Target, an archaeal UPF0033 domain-containing protein: MTPRADKQLNCVRMFCPMPVIKTKVELEKLQVGQILEIIADDPAAELDLPSLAKSTGHEVVAVEKTDKDIHVFIKKIK

Starting minibinder, 87 residues: SERRKRELVRRLLEVYERNGENFLEEIERVLEEMLRAGFSREEIRRLIRRIFREFGIRMVYGEGSNEYARLVKLPSGERVLVLRPRQ

This is the structural model for those sequences.
């Protein structure tokens, strides 16, 4: 079941640490309660993006893997 | 060529070994050259993960909205990649 997101960030073809940097920037632009969907094709994103969310005080709502990509849904908490 | 590929891997390692303020720009330049030299994206991803593991690199998240990263070597010898350092 795929959650709905208020904004989508495409990080496909990016290398570490770029997906994490761009996710941090986008989360700072959101309003509290909004959900950002991050799409990445680097398997490391499965661990790196949840780690970012925890470290910055946000919530991982879902992590969904497809054949080619990983989708991480992060809710802005503060 | 294999000689060029070995040189590019060496250059990538040197960027991670330095305490550089232009870390992100230097890395992106080397990675772009690696792609042009025939490295696959998967090869590059594996190499980056190996470097993080072998150098013990930790990521820390600073305040600020700028897209910026800085690699800092602490007096202890530990390496920290500071994402979005102070403006």
């Amino acid at each position: 079941m795929t959650p709905r997101a208020d904004k989508q960030l495409n990080c496909v073809r990016m290398f570490c640490p770029m997906p994490v940097i761009k996710t941090k920037v986008e989360l700072e632009k959101l309003q509290v309660g909004q959900i950002l969907e991050i799409i990445a094709d680097d398997p490391a994103a499965e661990l790196d993006l949840p780690s970012l969310a925890k470290s910055t005080g946000h919530e991982v709502v879902a992590v969904e893997k497809t054949d080619k990509d990983i989708h991480v849904f992060i809710k802005k908490i503060k | 060529s294999e000689r060029r590929k070995r040189e590019l891997v060496r250059r990538l390692l040197e960027v991670y070994e330095r305490n550089g303020e232009n870390f992100l720009e230097e890395i992106e330049r080397v990675l772009e050259e690696m792609l042009r030299a025939g490295f696959s994206r998967e090869e590059i991803r594996r190499l980056i993960r190996r470097i993080f593991r072998e150098f013990g690199i930790r990521m820390v998240y600073g305040e600020g909205s700028n897209e910026y990263a800085r690699l800092v070597k602490l007096p202890s010898g530990e390496r920290v990649l500071v994402l979005r350092p102070r403006q």

The site combines a target loop running from R13 to P17, a helical face bearing V20, I21, K22 and K24, and an acidic patch at D41 and D42. Binder helices 2 and 3 surround target F15, while the binder's strands and the loop after strand 1 cover the helical face. All structures and binding outcomes here are computed, and none has been measured. Mutations always refer to the binder.

## Variant 1: R84P

Binder R84, in a loop, has no steady target contact. With proline there, predicted affinity decreases sharply. The variant cannot be placed reliably on the target, so contacts do not explain the loss.

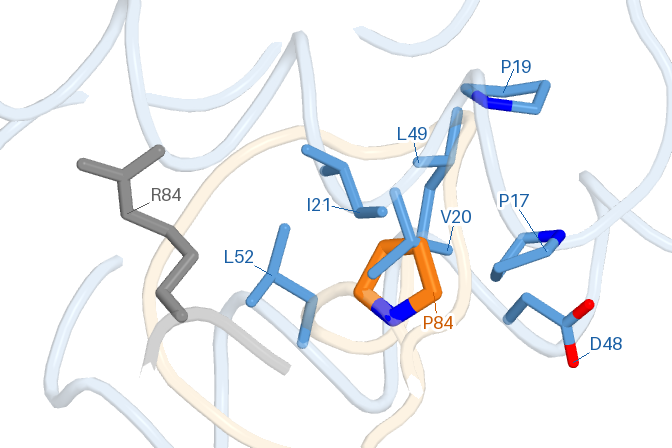
R84P laid onto the earlier pose, with the old side chain gray, the new one orange and target residues, including P17, V20 and I21, blue. Dashes in these pictures mark polar contacts in a single prediction; some don't hold up in repeat predictions, and the text doesn't count them.

## Variant 2: L24K

On binder helix 2, L24 rests against target P17 and I21. Lysine is computed to be unfavorable. It touches target M18 instead, probably leaving the nonpolar patch beneath the leucine less well covered.

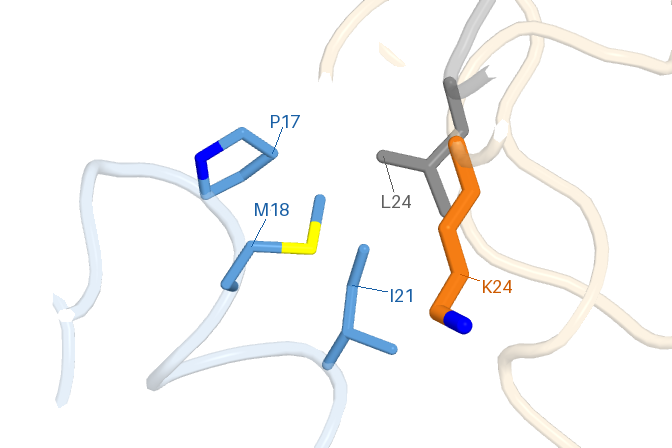
L24K beside target P17, M18 and I21.

## Variant 3: L83I

Binder L83, on strand 3, lies against target V20 and I21. Isoleucine is predicted to stabilize the complex greatly, and this variant becomes the current lead. I83 keeps both partners and adds target P17. Binder M59 also gains target V20 and binder Y61 gains target T56, although binder G64 loses its backbone hydrogen bond to target K24. A beta-branched residue suits a strand and may seat the sheet better.

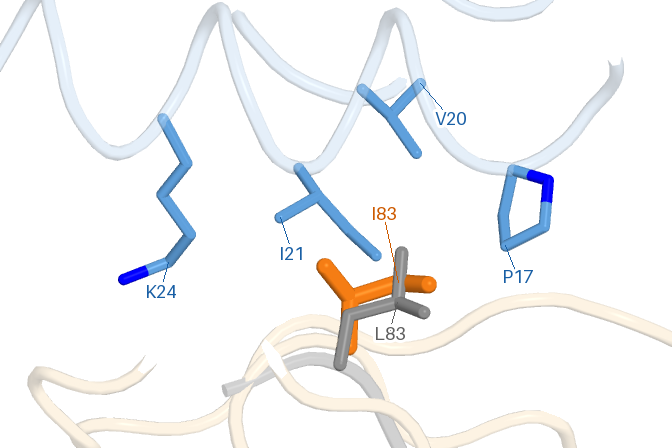
L83I with target P17, V20, I21 and K24.

## Variant 4: R45H/M59I/Y61L/R84K

In the current lead, binder R45 touches target F15 and D42 and forms a salt bridge and hydrogen bond with D41. Binder M59 meets target V20 and D48, and binder Y61 spans target V20, K24, L52, S55 and T56. Binder R84 now lies along target K24 and V25, pairing with E28.

The combination is computed to be strongly unfavorable. Both salt bridges disappear, I59 retains only target V20, and L61 reaches only target K24 and L52. Any of these losses could contribute.

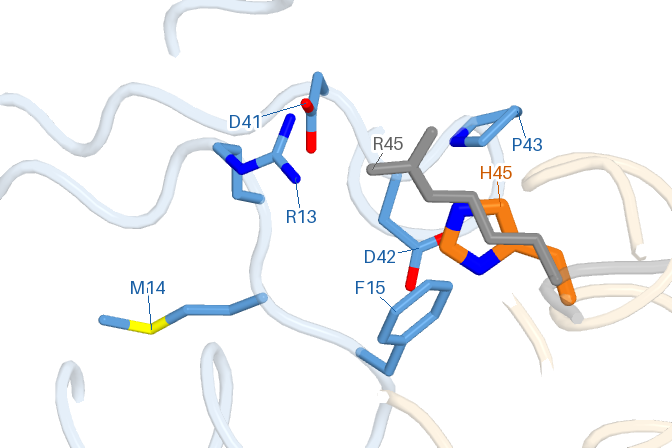
R45H near target F15, D41, D42 and P43.

## Variant 5: L31Y/R45A/Y61L/L81A

Binder L31 and R45 flank target F15, with R45 also engaging the acidic patch. Binder Y61 covers the helical face, and L81 touches target P17. Predicted affinity falls steeply, and no reliable binding mode emerges. Crowding at position 31 and lost packing at the others are plausible causes that cannot be separated.

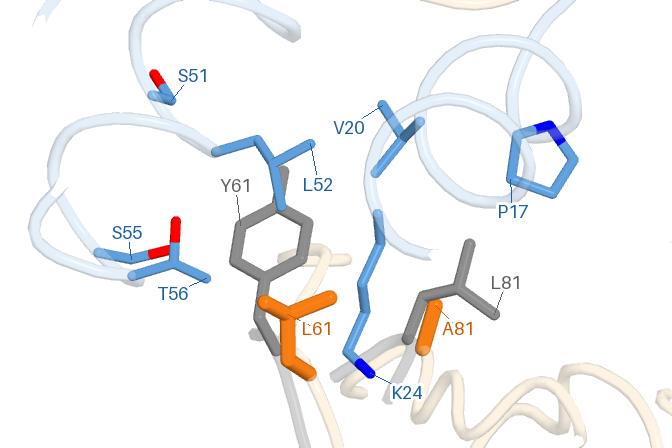
Y61L and L81A with target P17, V20, K24 and L52.

## Variant 6: R84P

This mutation is now made alongside I83, where binder R84 contacts target K24, V25 and E28. It is predicted to destabilize the complex severely. Proline only grazes target K24, binder M59 loses target V20, and binder E67 loses target I21 and K22. In this background, removing the arginine's salt bridge or constraining the backbone may shift the whole edge of the interface.

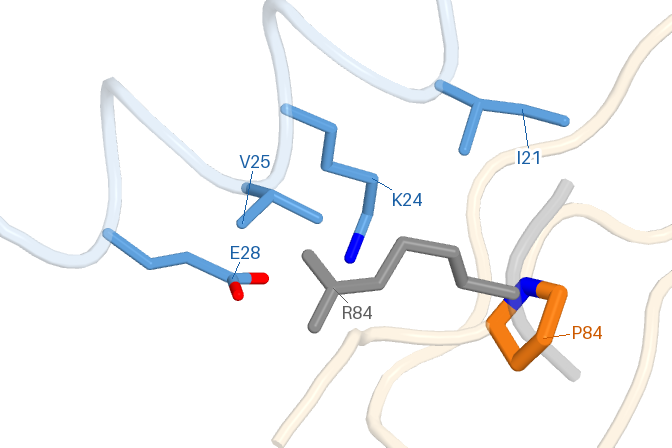
R84P beside target I21, K24, V25 and E28.

## Variant 7: N22D/L24A/S76N/I83L

Binder loop residues N22 and S76 have no lasting target contacts. L24 and I83 share target P17 and I21, and I83 also meets target V20. The result is a large decrease in predicted affinity. A24 no longer holds any steady contact, while L83 keeps the isoleucine's partners. Shortening position 24 and undoing the favorable L83I mutation probably both contribute.

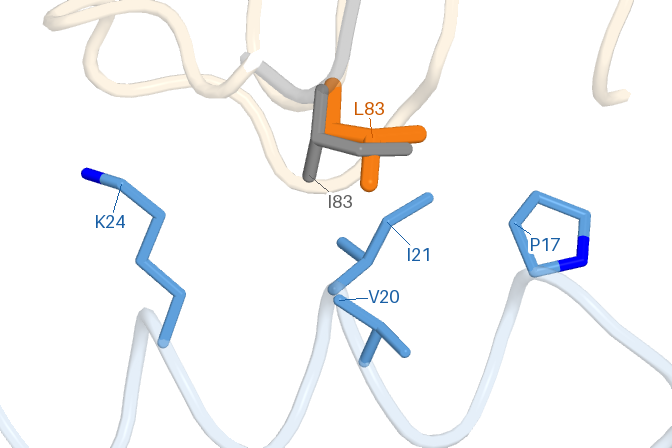
I83L with target P17, V20, I21 and K24.

## Variant 8: E67W

Binder loop residue E67 lies against target I21, K22 and V25 and forms a salt bridge with that lysine. Predicted affinity decreases with tryptophan. The ring touches target I21 and V25 but cannot replace the charge pair. Binder L24 and I83 lose target P17, and I83 also loses target V20. A new salt bridge from binder R49 to target D42 apparently does not compensate.

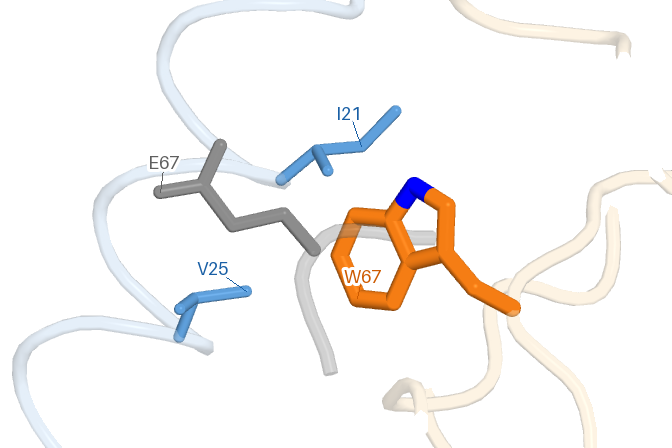
E67W near target I21 and V25, with the old binder laid onto the new pose.

## Variant 9: L31K/I44L/G62I/I83L

Binder L31 and I44 press on target F15, the backbone of binder G62 hydrogen-bonds to target K24, and binder I83 covers target P17, V20 and I21. These mutations are computed to be highly unfavorable, leaving no trustworthy pose. A charge beside the phenylalanine, a bulky replacement for a loop glycine and the return to L83 are all possible causes.

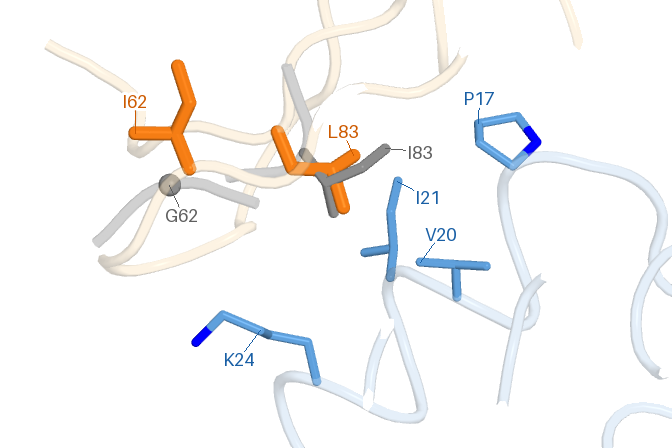
I83L and G62I with target P17, V20, I21 and K24.

## Variant 10: E2R/I27H/L31V/Y68S

Binder E2 and I27 make no steady target contact, L31 touches target F15, and binder Y68 just brushes target I21. Predicted affinity increases, and all four mutations join L83I in the current lead.

V31 still meets target F15, H27 lightly touches target C16 and P17, and S68 remains marginal. Binder E28 gains target M18, while binder I83 loses target P17. Helix 2 may settle more comfortably against the target loop, though no single mutation can be credited.

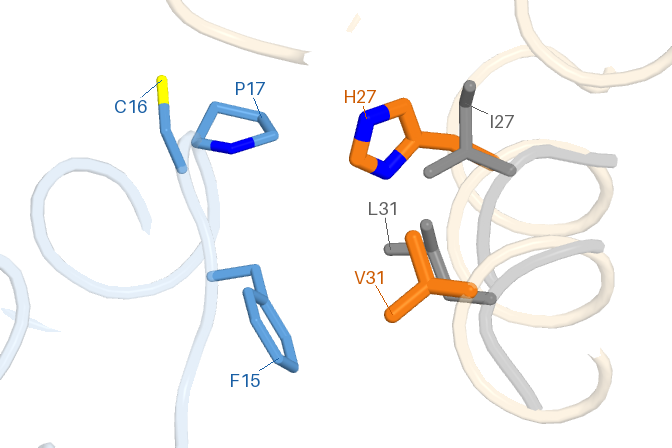
L31V and I27H beside target F15, C16 and P17.

## Variant 11: L13E/R45Y/L71S/R84P

Binder L13 and L71 lack steady target contacts. R45 touches target F15, D41 and D42, hydrogen-bonds to the target backbone at M14 and D41, and pairs with the D41 carboxylate. Binder R84 contacts target K24, V25 and E28. The set is predicted to stabilize the complex and is carried forward as the current lead.

Y45 keeps the packing, adds target P43, and hydrogen-bonds to both the backbone and side chain of target D41. P84 rests on target K24. Binder F23 and H27 now pack against target P17, and H27 hydrogen-bonds to the target C16 backbone, while binder L24 loses target P17 and binder I83 loses target V20. Since R84P alone is unfavorable in earlier backgrounds, its companions may offset or accommodate it.

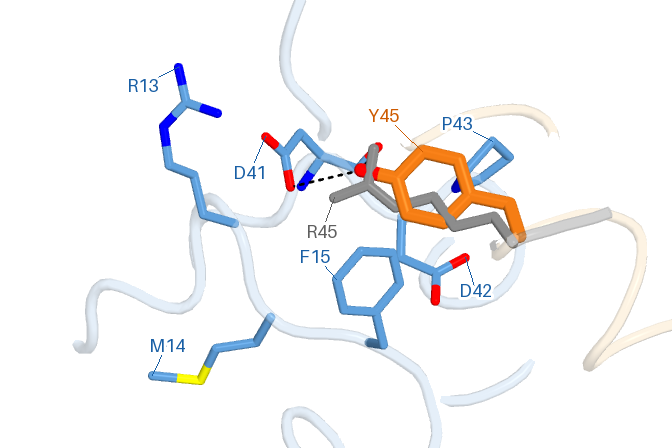
R45Y with target M14, F15, D41, D42 and P43.

## Variant 12: L24I/Y61W/E67F/L81I

Binder L24 now touches target M18 and I21, and binder Y61 spans the helical face. E67 engages target I21 and K22, and L81 meets target P17. Predicted affinity drops greatly. I24 keeps its partners, but W61 loses target K24, F67 reaches only target V25, and I81 scarcely meets target P17. The missing salt bridge to target K22 echoes E67W and may account for part of the decrease.

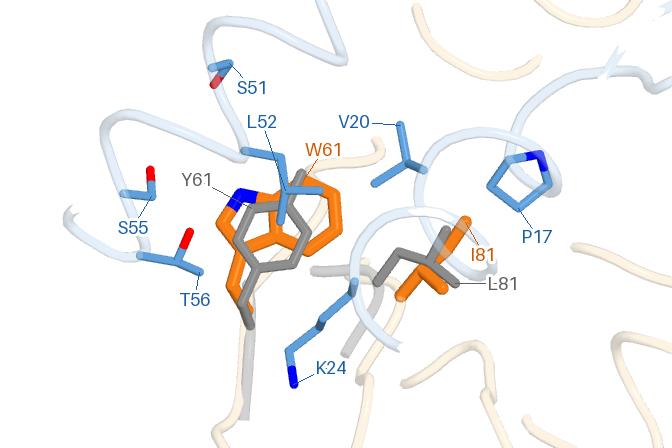
Y61W and L81I with target P17, V20, K24 and L52.

## Variant 13: L24F

Here binder L24, against target M18 and I21, changes alone. Phenylalanine is computed to be very unfavorable. It retains only target M18, and binder Y45 loses its packing against target D41. Lysine, alanine and phenylalanine at this position all lose target I21, suggesting that leucine's shape matters as well as its hydrophobicity.

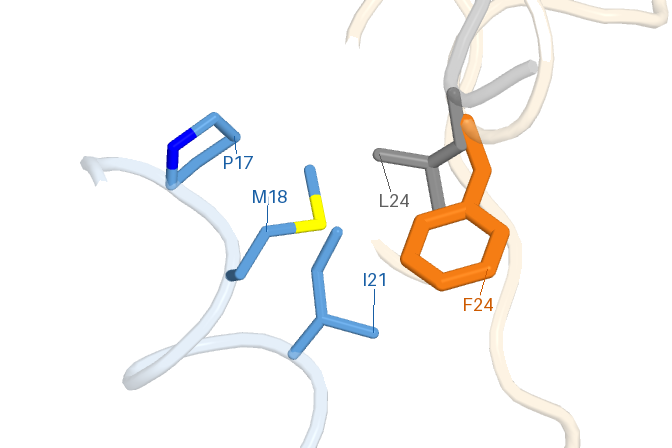
L24F beside target P17, M18 and I21.

## Variant 14: G64K

In the current lead, the backbone of binder G64 again hydrogen-bonds to target K24. Lysine is predicted to destabilize the complex substantially. That bond disappears, binder E67 loses target I21 and K22, and binder P84 loses target K24. The loop may need glycine's backbone freedom, and a positive charge may also be unwelcome near the target's lysines.

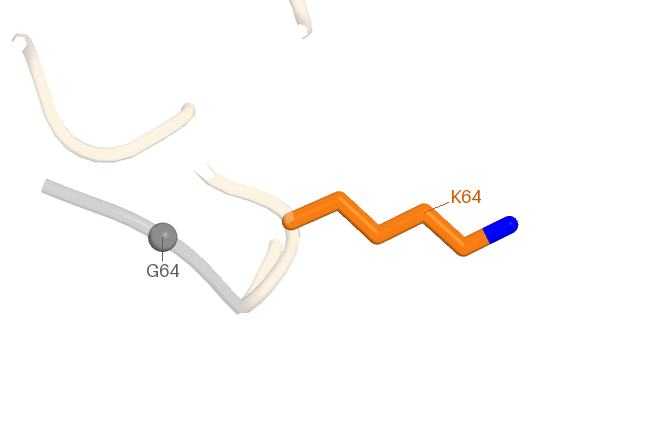
G64K with the old binder laid onto the new pose and no target residue near enough to draw.

## Variant 15: M59W

Binder M59, on strand 1, touches target V20. Predicted affinity is essentially unchanged with tryptophan, and the current lead keeps methionine. W59 adds target C16, P17 and D48, so the wider contact brings no clear gain, perhaps because fitting the ring has its own cost.

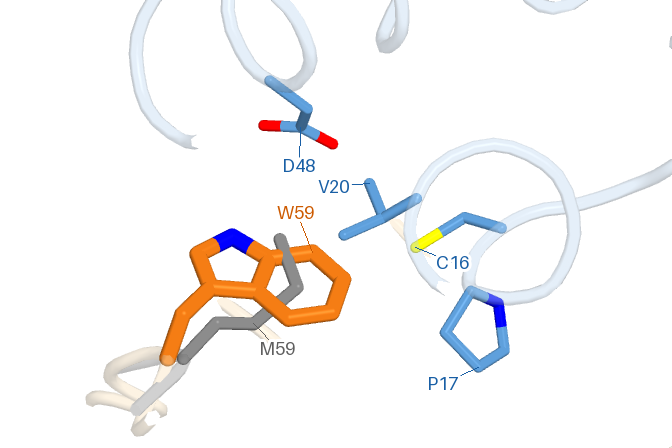
M59W with target C16, P17, V20 and D48.

## Variant 16: Y45F

Binder Y45 lies across target F15, D41, D42 and P43 and hydrogen-bonds to D41. Removing its hydroxyl is computed to be about neutral, and tyrosine stays. F45 preserves the packing without the hydrogen bonds, which suggests that those bonds add little net stability.

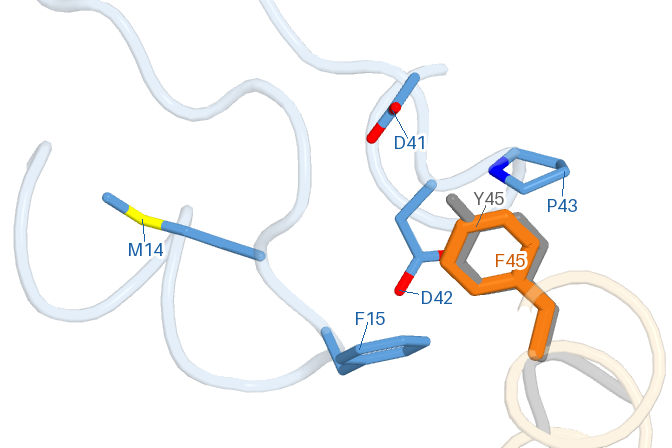
Y45F beside target F15, D41, D42 and P43.

## The resulting design and the target's preferences

The best design is variant 11, with predicted affinity far above that of the start and a confidently modelled interface. It carries E2R/L13E/I27H/L31V/R45Y/Y68S/L71S/L83I/R84P.

Final sequence: SRRRKRELVRRLEEVYERNGENFLEEHERVVEEMLRAGFSREEIYRLIRRIFREFGIRMVYGEGSNESARSVKLPSGERVLVIPPRQ

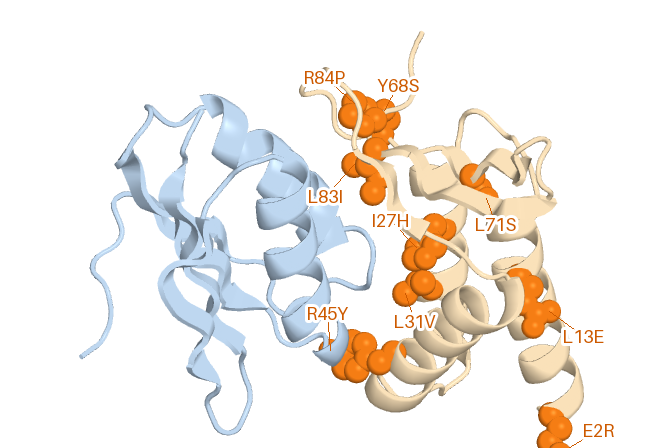
The whole final complex, with the target pale blue, the binder pale orange and side chains that differ from the start as orange spheres.

Around target F15, the predictions favor a nonpolar pocket built from binder V31, L35 and I44, edged by R41 and an aromatic residue at 45, where tyrosine and phenylalanine serve about equally. Binder F23, H27 and L81 cover target P17. H27, V31 and Y45 arrive in groups of mutations, so their individual value is uncertain.

On the target's helical face, the clearest predicted preferences are isoleucine at binder position 83 and leucine at 24, both against target I21. The predictions also favor binder G64, whose backbone meets target K24, and an acidic residue at 67 opposite target K22. Binder Y61, G62 and L81 appear worth keeping, although they are changed only in combinations. Position 59 accepts methionine or tryptophan.

The computed results argue against lysine or phenylalanine at binder position 24, lysine at 64 and aromatic residues at 67. Proline at 84 also calls for caution: it is present in the best design, but is predicted to be strongly destabilizing whenever it is introduced alone.